# Side-chain requirements for a nanobody against a GST-like protein

The surface covered by this nanobody joins two parts of its target, a GST-like protein from Alphaproteobacteria. Near the N-terminus, a helix ends in a turn that leads into a strand; beside it lie a charged helix and loop from near the C-terminus. All structures and binding effects described here are computed, and none has been measured.

Target sequence: MIELYTWKTANCQKVNIALCEIGLPFRVHPIDLTRGEQKSADHLARNPNGKVPVVTDTETGITLFESGAILLYLANKARCLMPEGDAQKWRAIQWIFWQMAGLGPNAAQVIHFSNAPDGGEEALTRFRGELERLFGVLERELTGKSYLVEDYSMADISIWPWVSRFRRVGLELYDYPEIKRWYLAIADRPGVVDGVRLLQPEAEIAKP

Starting nanobody: EVQLVESGGGLVQAGGSLRLSCVASGITLSTALMAWYRQPPGNERDWVATINRRRTYYADSVKGRFTVSRDNAKNTLYLQMNSLEPEDTATYYCWDQVRLIWGQGTLVTVSS

Here is the predicted structure of the unmutated complex.
Amino acid sequence: MIELYTWKTANCQKVNIALCEIGLPFRVHPIDLTRGEQKSADHLARNPNGKVPVVTDTETGITLFESGAILLYLANKARCLMPEGDAQKWRAIQWIFWQMAGLGPNAAQVIHFSNAPDGGEEALTRFRGELERLFGVLERELTGKSYLVEDYSMADISIWPWVSRFRRVGLELYDYPEIKRWYLAIADRPGVVDGVRLLQPEAEIAKP
Amino acid sequence: EVQLVESGGGLVQAGGSLRLSCVASGITLSTALMAWYRQPPGNERDWVATINRRRTYYADSVKGRFTVSRDNAKNTLYLQMNSLEPEDTATYYCWDQVRLIWGQGTLVTVSS
Repeated sequence: MIELYTWKTANCQKVNIALCEIGLPFRVHPIDLTRGEQKSADHLARNPNGKVPVVTDTETGITLFESGAILLYLANKARCLMPEGDAQKWRAIQWIFWQMAGLGPNAAQVIHFSNAPDGGEEALTRFRGELERLFGVLERELTGKSYLVEDYSMADISIWPWVSRFRRVGLELYDYPEIKRWYLAIADRPGVVDGVRLLQPEAEIAKP
Repeated sequence: EVQLVESGGGLVQAGGSLRLSCVASGITLSTALMAWYRQPPGNERDWVATINRRRTYYADSVKGRFTVSRDNAKNTLYLQMNSLEPEDTATYYCWDQVRLIWGQGTLVTVSS
């Protein structure tokens, strides 16, 4: 049984979507960030980093944090959503790390400083500039491709939830036609709709 | 709103069979991630089976005896239970795995 400790964040949506795409049996344990539940003794015992998502696989006894590591674990367990060819597998992994080290952190900082009451305009300009550069990288990579690495994979699942925050980060997808095409194709997938709606049954996917 | 209504429970002799039904409204079962759980008297709810768009999964205790299926025309989930044992005595629940919605449950009693 997959025990999923999750919330509504973009990083949680990666794992929520992945489980809904795979369809493995899972139980949901909401970790309410608005109540500080990620800081509870029980949660810190599962994840010393005090964040979400976290997965425990009761069949293996393995508990994991870091959304990218969880995606790789689930793809290996289910034998799907990763390329089978060695070179393409490593390209998918590199895009997952690109998202985790670059896209996600820069998007999170743009959201943070856009809402800061006490300025931060220089920080916002810096982080938004890097975020726009990263969207340009993604746009060019998607040119002539349906998905990042051949077929739909964990690379797409890692990136899509952060791209779905385009309105919150002050970007317009019509400026990125290849991202827009890719975004809309993924948005139509039943597993993506279900994953977005996990803990948010009335949630709608943002339309560009 | 989503509603799940189980039926088909009852008293059965050991070695017998039952088919449980879960009628859904407010969702389309053909694309849903659905499960069956059971709660033995005085115990926690235990996972029994899961059905998604492509695959079925079973708990080890019911493999080979229980079969989960769906009828998309009737928007109904089924649990076929064969070779029933007294340990299968429980209240059986239909579960929407994504929306986190339980049905009301149907009692199955297996007598020795």

Numbering is sequential along each chain and follows no antibody scheme. Mutations are always in the nanobody, and each variant is compared with its parent, the best design up to that point. Initially, CDR2 lies over the target's turn around G23, CDR1 touches target C20, and CDR3 reaches target F26, V28 and D194.

## 1. R53Y and Q97V

Together, R53Y and Q97V push predicted binding upward. In CDR2, R53 forms a salt bridge with target D194 and a hydrogen bond to the C20 backbone. Tyrosine instead hydrogen-bonds to target E21 and R189 and rests against P190, plausibly a good use of a hydroxyl that both donates and accepts. In CDR3, V97 keeps contact with target F26 but cannot make glutamine's bond to the L24 backbone. Neither mutation can be credited alone, and both pass into the new parent.

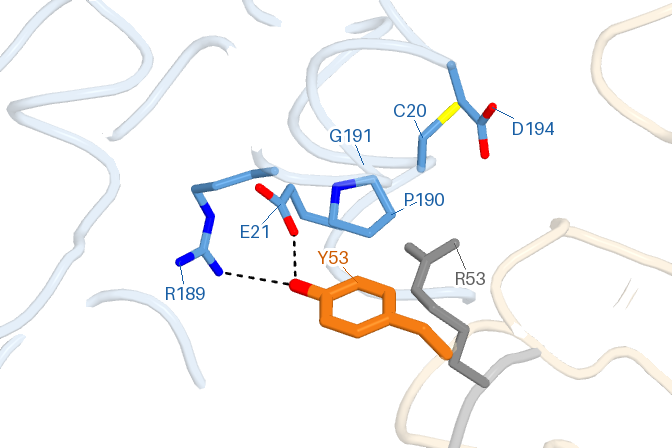
R53Y is shown with the old side chain in gray, the new in orange, and target residues including E21, R189, P190 and D194 in blue. In every panel, a dashed line is a polar contact in that particular model; the text follows the consensus of the predictions, so the two can differ.

## 2. Y53S and Y57W

For Y53S with Y57W, the predicted binding verdict is strongly unfavorable. No reliable bound arrangement emerges, so explanations rest on the parent's contacts. Serine is probably too short to span target E21 and R189, while tryptophan may crowd the G23–L24 turn where CDR2's Y57 lies.

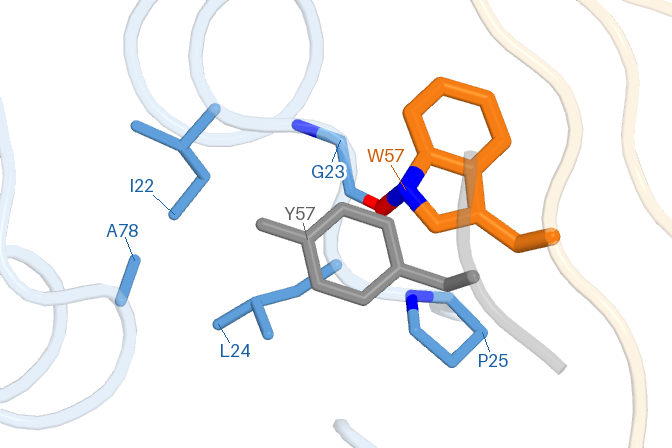
Y57W is shown near target G23, L24 and P25.

## 3. Y57N and V98Y

Y57N with V98Y greatly weakens predicted binding, leaving the complex uncertain. Asparagine removes the ring lying against target G23 and L24. In CDR3, tyrosine may be too bulky for the place valine occupies against target D194 and R197.

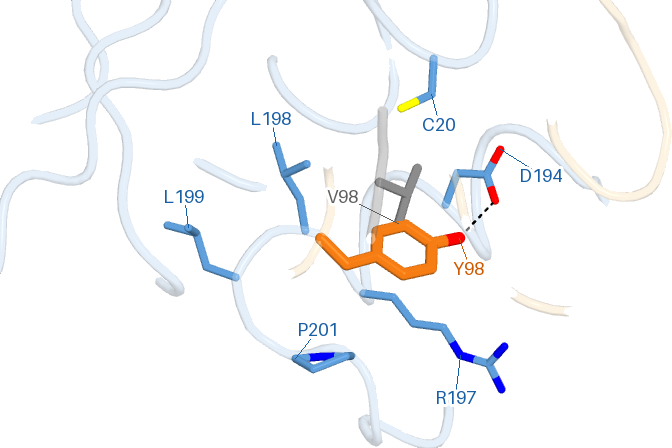
V98Y is shown near target D194, R197 and L198.

## 4. Y57F and V97A

Y57F with V97A appears highly detrimental to predicted binding, and the nanobody cannot be placed with confidence. Phenylalanine keeps the ring at the target's turn but lacks a polar group, while alanine offers less surface to target F26. Either loss could be responsible.

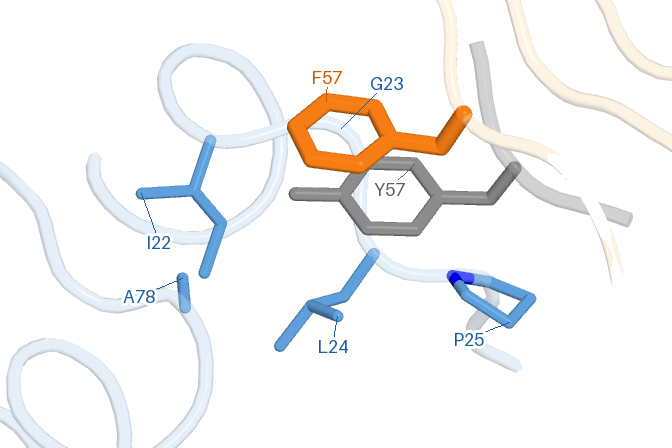
Y57F is shown near target I22, G23 and L24.

## 5. T31N

T31N leaves predicted binding essentially where it was. Threonine and asparagine both touch target P190 from CDR1, suggesting that either small polar residue serves at this position. The parent keeps T31.

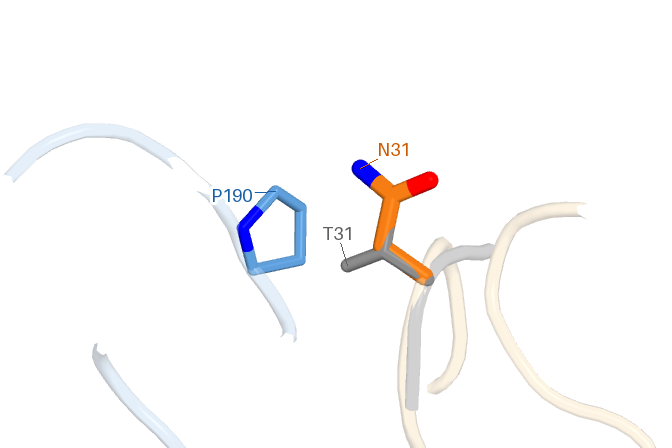
T31N is shown beside target P190.

## 6. R55K and V98I

For R55K with V98I, the modelled binding verdict is strongly unfavorable. In CDR2, R55 only grazes target I22, A78 and C80, and lysine makes no lasting contact. I98 retains target D194 and R197 and adds L198. Elsewhere, however, the nanobody's T31 leaves target P190, and N52 loses its hydrogen bonds to the target backbone at C20 and E21. The larger residue at 98 may shift the nanobody, although a contribution from R55K cannot be excluded.

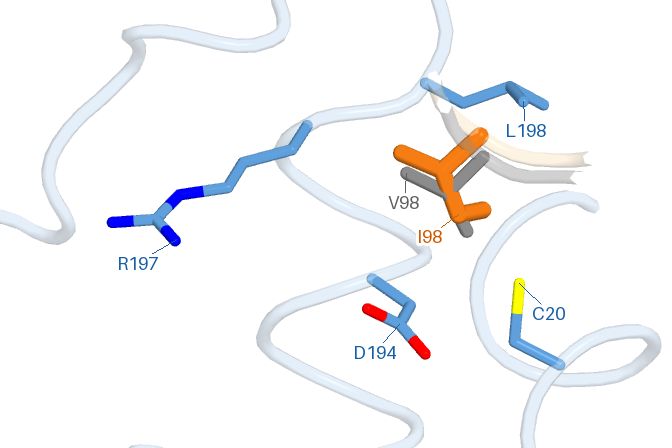
V98I is shown near target D194, R197 and L198.

## 7. L33M and R54E

L33M with R54E sharply weakens predicted binding and yields no dependable complex. In the parent, CDR1's L33 fits against target C20 and F26, and CDR2's R54 hydrogen-bonds to the target's E21 backbone. Methionine is more flexible than leucine, and glutamate brings a negative charge near acidic E21; either could be costly.

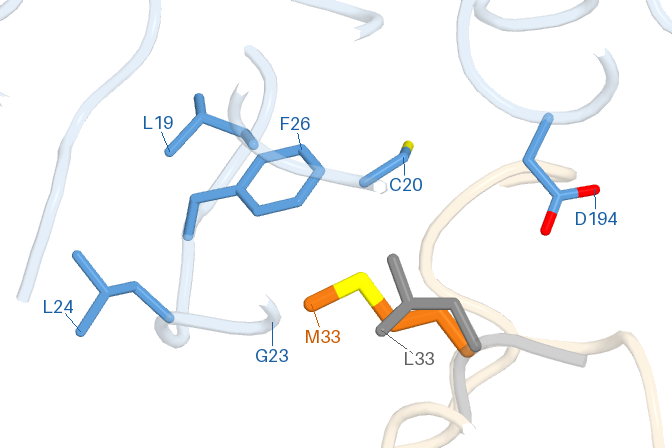
L33M is shown near target C20, G23 and F26.

## 8. R54Y and R55W

R54Y with R55W appears severely detrimental to predicted binding, with no trustworthy placement. Two flexible, positively charged CDR2 residues become bulky aromatics. This may disrupt the bond from position 54 to the target's E21 backbone or crowd the end of its helix.

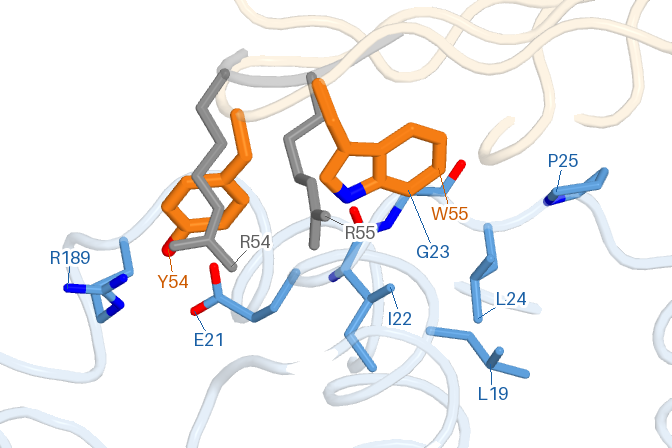
R54Y and R55W are shown near target E21, I22 and R189, with the variant laid onto the parent's pose.

## 9. Y57H

Y57H pushes predicted binding upward. Histidine preserves tyrosine's contacts with target G23 and L24 and adds a hydrogen bond to the I22 backbone. A compact ring with a hydrogen-bonding nitrogen seems well matched to this turn, a combination that tryptophan, asparagine and phenylalanine each supply only in part. This single mutation is carried forward.

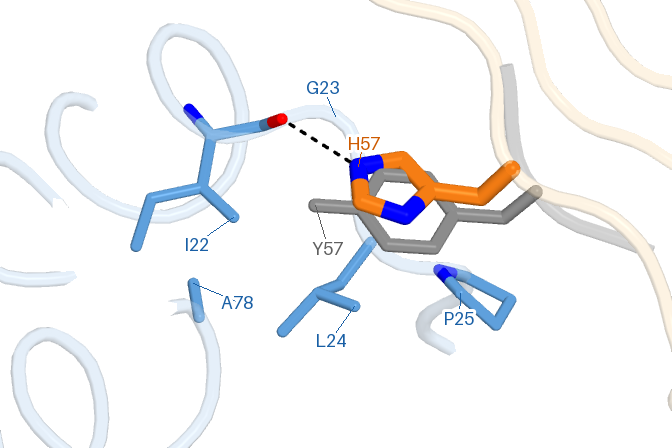
Y57H is shown beside target I22, G23 and L24.

## 10. A32R and V97Q

For A32R with V97Q, the predicted binding verdict is strongly favorable. Restored Q97 touches target F26, as valine does, and also hydrogen-bonds to its backbone, whereas the starting glutamine bonds to L24. In CDR1, A32 only brushes target D194, and R32 sits near the like-charged target R197, which does not itself explain a gain.

Neighboring nanobody residues also adjust. L33 gains contact with target G23 and a hydrogen bond from its own backbone to D194, while R99 moves away from target R197 and meets P201. The benefit may come from this broader reseating and cannot be assigned to one mutation. Both enter the parent.

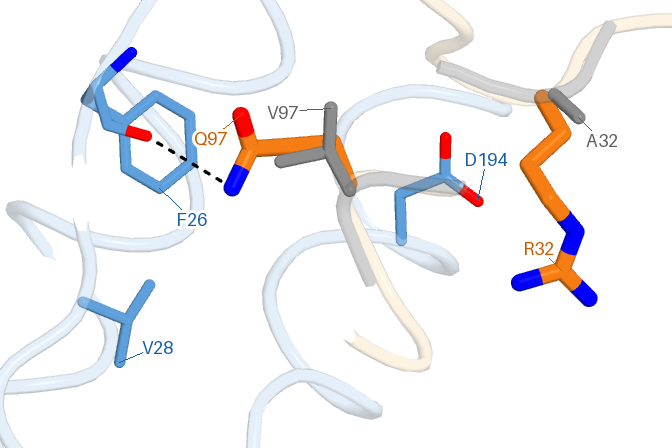
V97Q and A32R are shown with target F26, V28 and D194.

## 11. L33M and Q97V

L33M with Q97V greatly weakens predicted binding. M33 reproduces leucine's contacts with target C20, G23, F26 and D194, while V97 still touches F26 but loses the bond to its backbone. That bond is the apparent explanation, although methionine may carry a cost the contacts do not reveal.

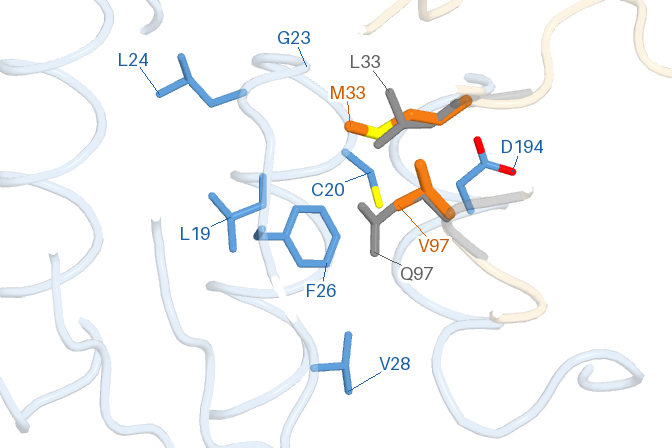
L33M and Q97V are shown near target C20, G23, F26 and D194.

## 12. L33V and N52S

L33V with N52S appears highly detrimental to predicted binding, and the bound geometry is unresolved. Both side chains become shorter. Valine may underfill the space between target C20, G23 and F26, and serine may fail to reach the C20 and E21 backbone that N52 engages.

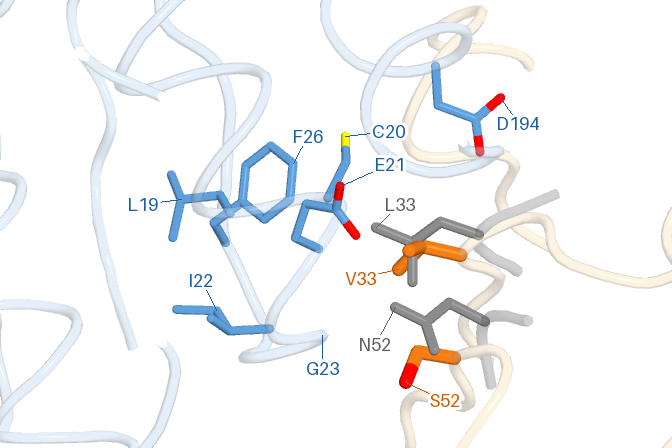
L33V and N52S are shown near target C20, E21, G23 and F26.

## 13. Y53M and Q97V

Y53M and Q97V push predicted binding far downward, without a credible docked structure. Methionine lacks the hydroxyl with which Y53 links target E21 and R189, and valine cannot bond to the target's F26 backbone. Losing polar anchors in both CDR2 and CDR3 is a plausible cause.

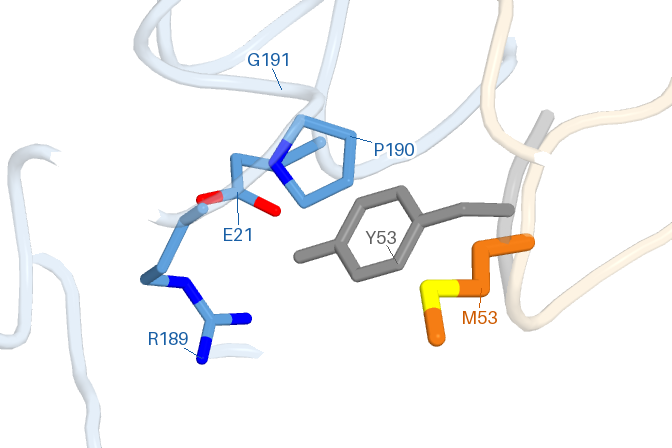
Y53M is shown near target E21, R189 and P190.

## 14. Y53K and R99D

For Y53K with R99D, the predicted binding verdict is strongly unfavorable, and the placement is uncertain. Lysine might suit target E21, but it lacks a ring to rest on P190 and could repel R189. In CDR3, the parent's R99 touches target P201 and forms a salt bridge with E202, which aspartate would be expected to repel.

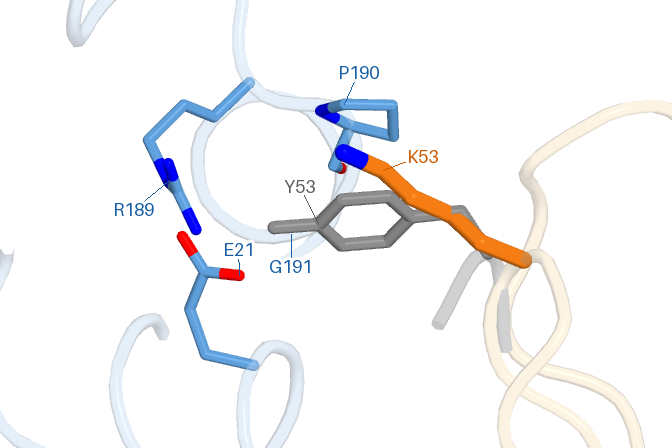
Y53K is shown near target E21, R189 and P190, with the variant laid onto the parent's pose.

## 15. N52K

N52K alone greatly weakens predicted binding and leaves no reliable model of the complex. In the parent, asparagine's short amide hydrogen-bonds to the target backbone at C20 and E21. Lysine is probably too long to reproduce that close fit at the helix end.

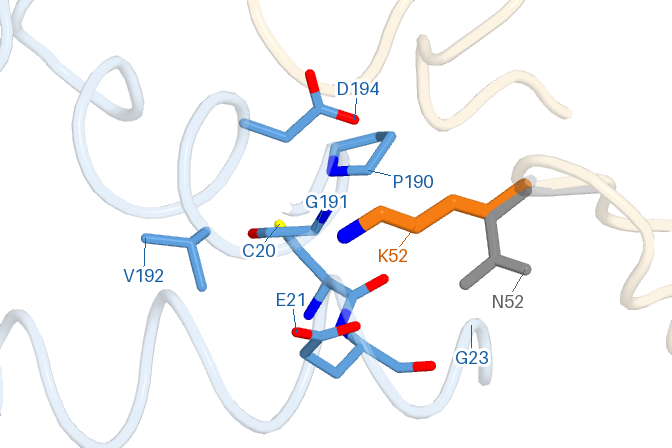
N52K is shown near target C20, E21 and D194, with the variant laid onto the parent's pose.

## 16. R54S and V98M

R54S with V98M appears highly detrimental to predicted binding. S54 loses arginine's bond to the target's E21 backbone and only skims that residue. M98 keeps target D194 but exchanges R197 for L198, while the nanobody's L33 loses target C20 and its backbone bond to D194. New contacts, including a bond from the nanobody's R55 to the E21 backbone, evidently do not compensate. As with V98I, a larger residue at 98 accompanies lost contacts elsewhere, though neither mutation is tested alone.

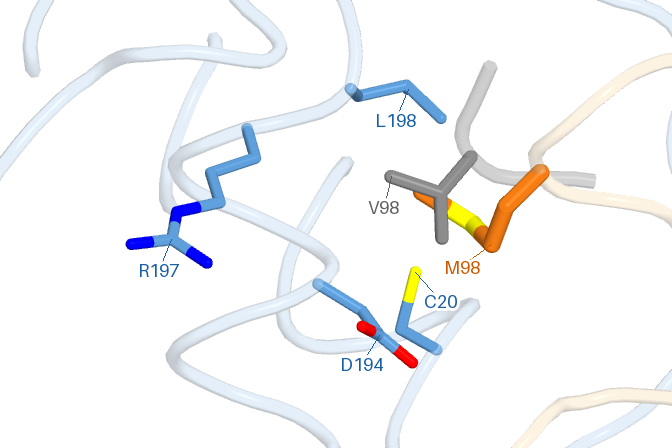
V98M is shown near target D194, R197 and L198.

## What the predictions favor at this surface

The best design is variant 10, which differs from the start by A32R, R53Y and Y57H. Its predicted binding is far better than the starting nanobody's, and its interface is modelled with confidence.

Final nanobody: EVQLVESGGGLVQAGGSLRLSCVASGITLSTRLMAWYRQPPGNERDWVATINYRRTHYADSVKGRFTVSRDNAKNTLYLQMNSLEPEDTATYYCWDQVRLIWGQGTLVTVSS

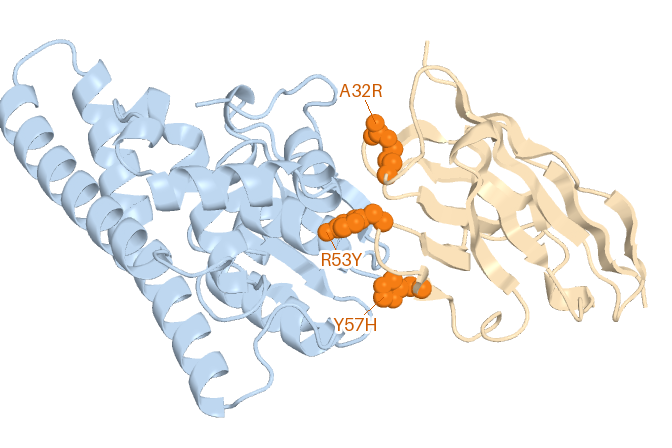
The final complex is shown with the target in pale blue, the nanobody in pale orange, and side chains that differ from the start as orange spheres.

The predictions favor a binder that hydrogen-bonds to the target's exposed backbone from C20 to F26. In the nanobody, this means a short amide at 52, arginine at 54, a compact polar ring at 57 and, alongside R32, glutamine at 97. Single mutations directly support only N52 and H57; the other preferences are inferred from paired changes.

Around these bonds, the models favor leucine at 33 against target C20 and F26, tyrosine at 53 between target E21 and R189, a small valine at 98 against target D194 and R197, and a positive charge at 99 facing target E202. Position 31 accepts threonine or asparagine. The predictions argue against lysine at 52, added bulk at 98, acidic residues at 54 or 99, and gaining nonpolar contact at the expense of backbone hydrogen bonds.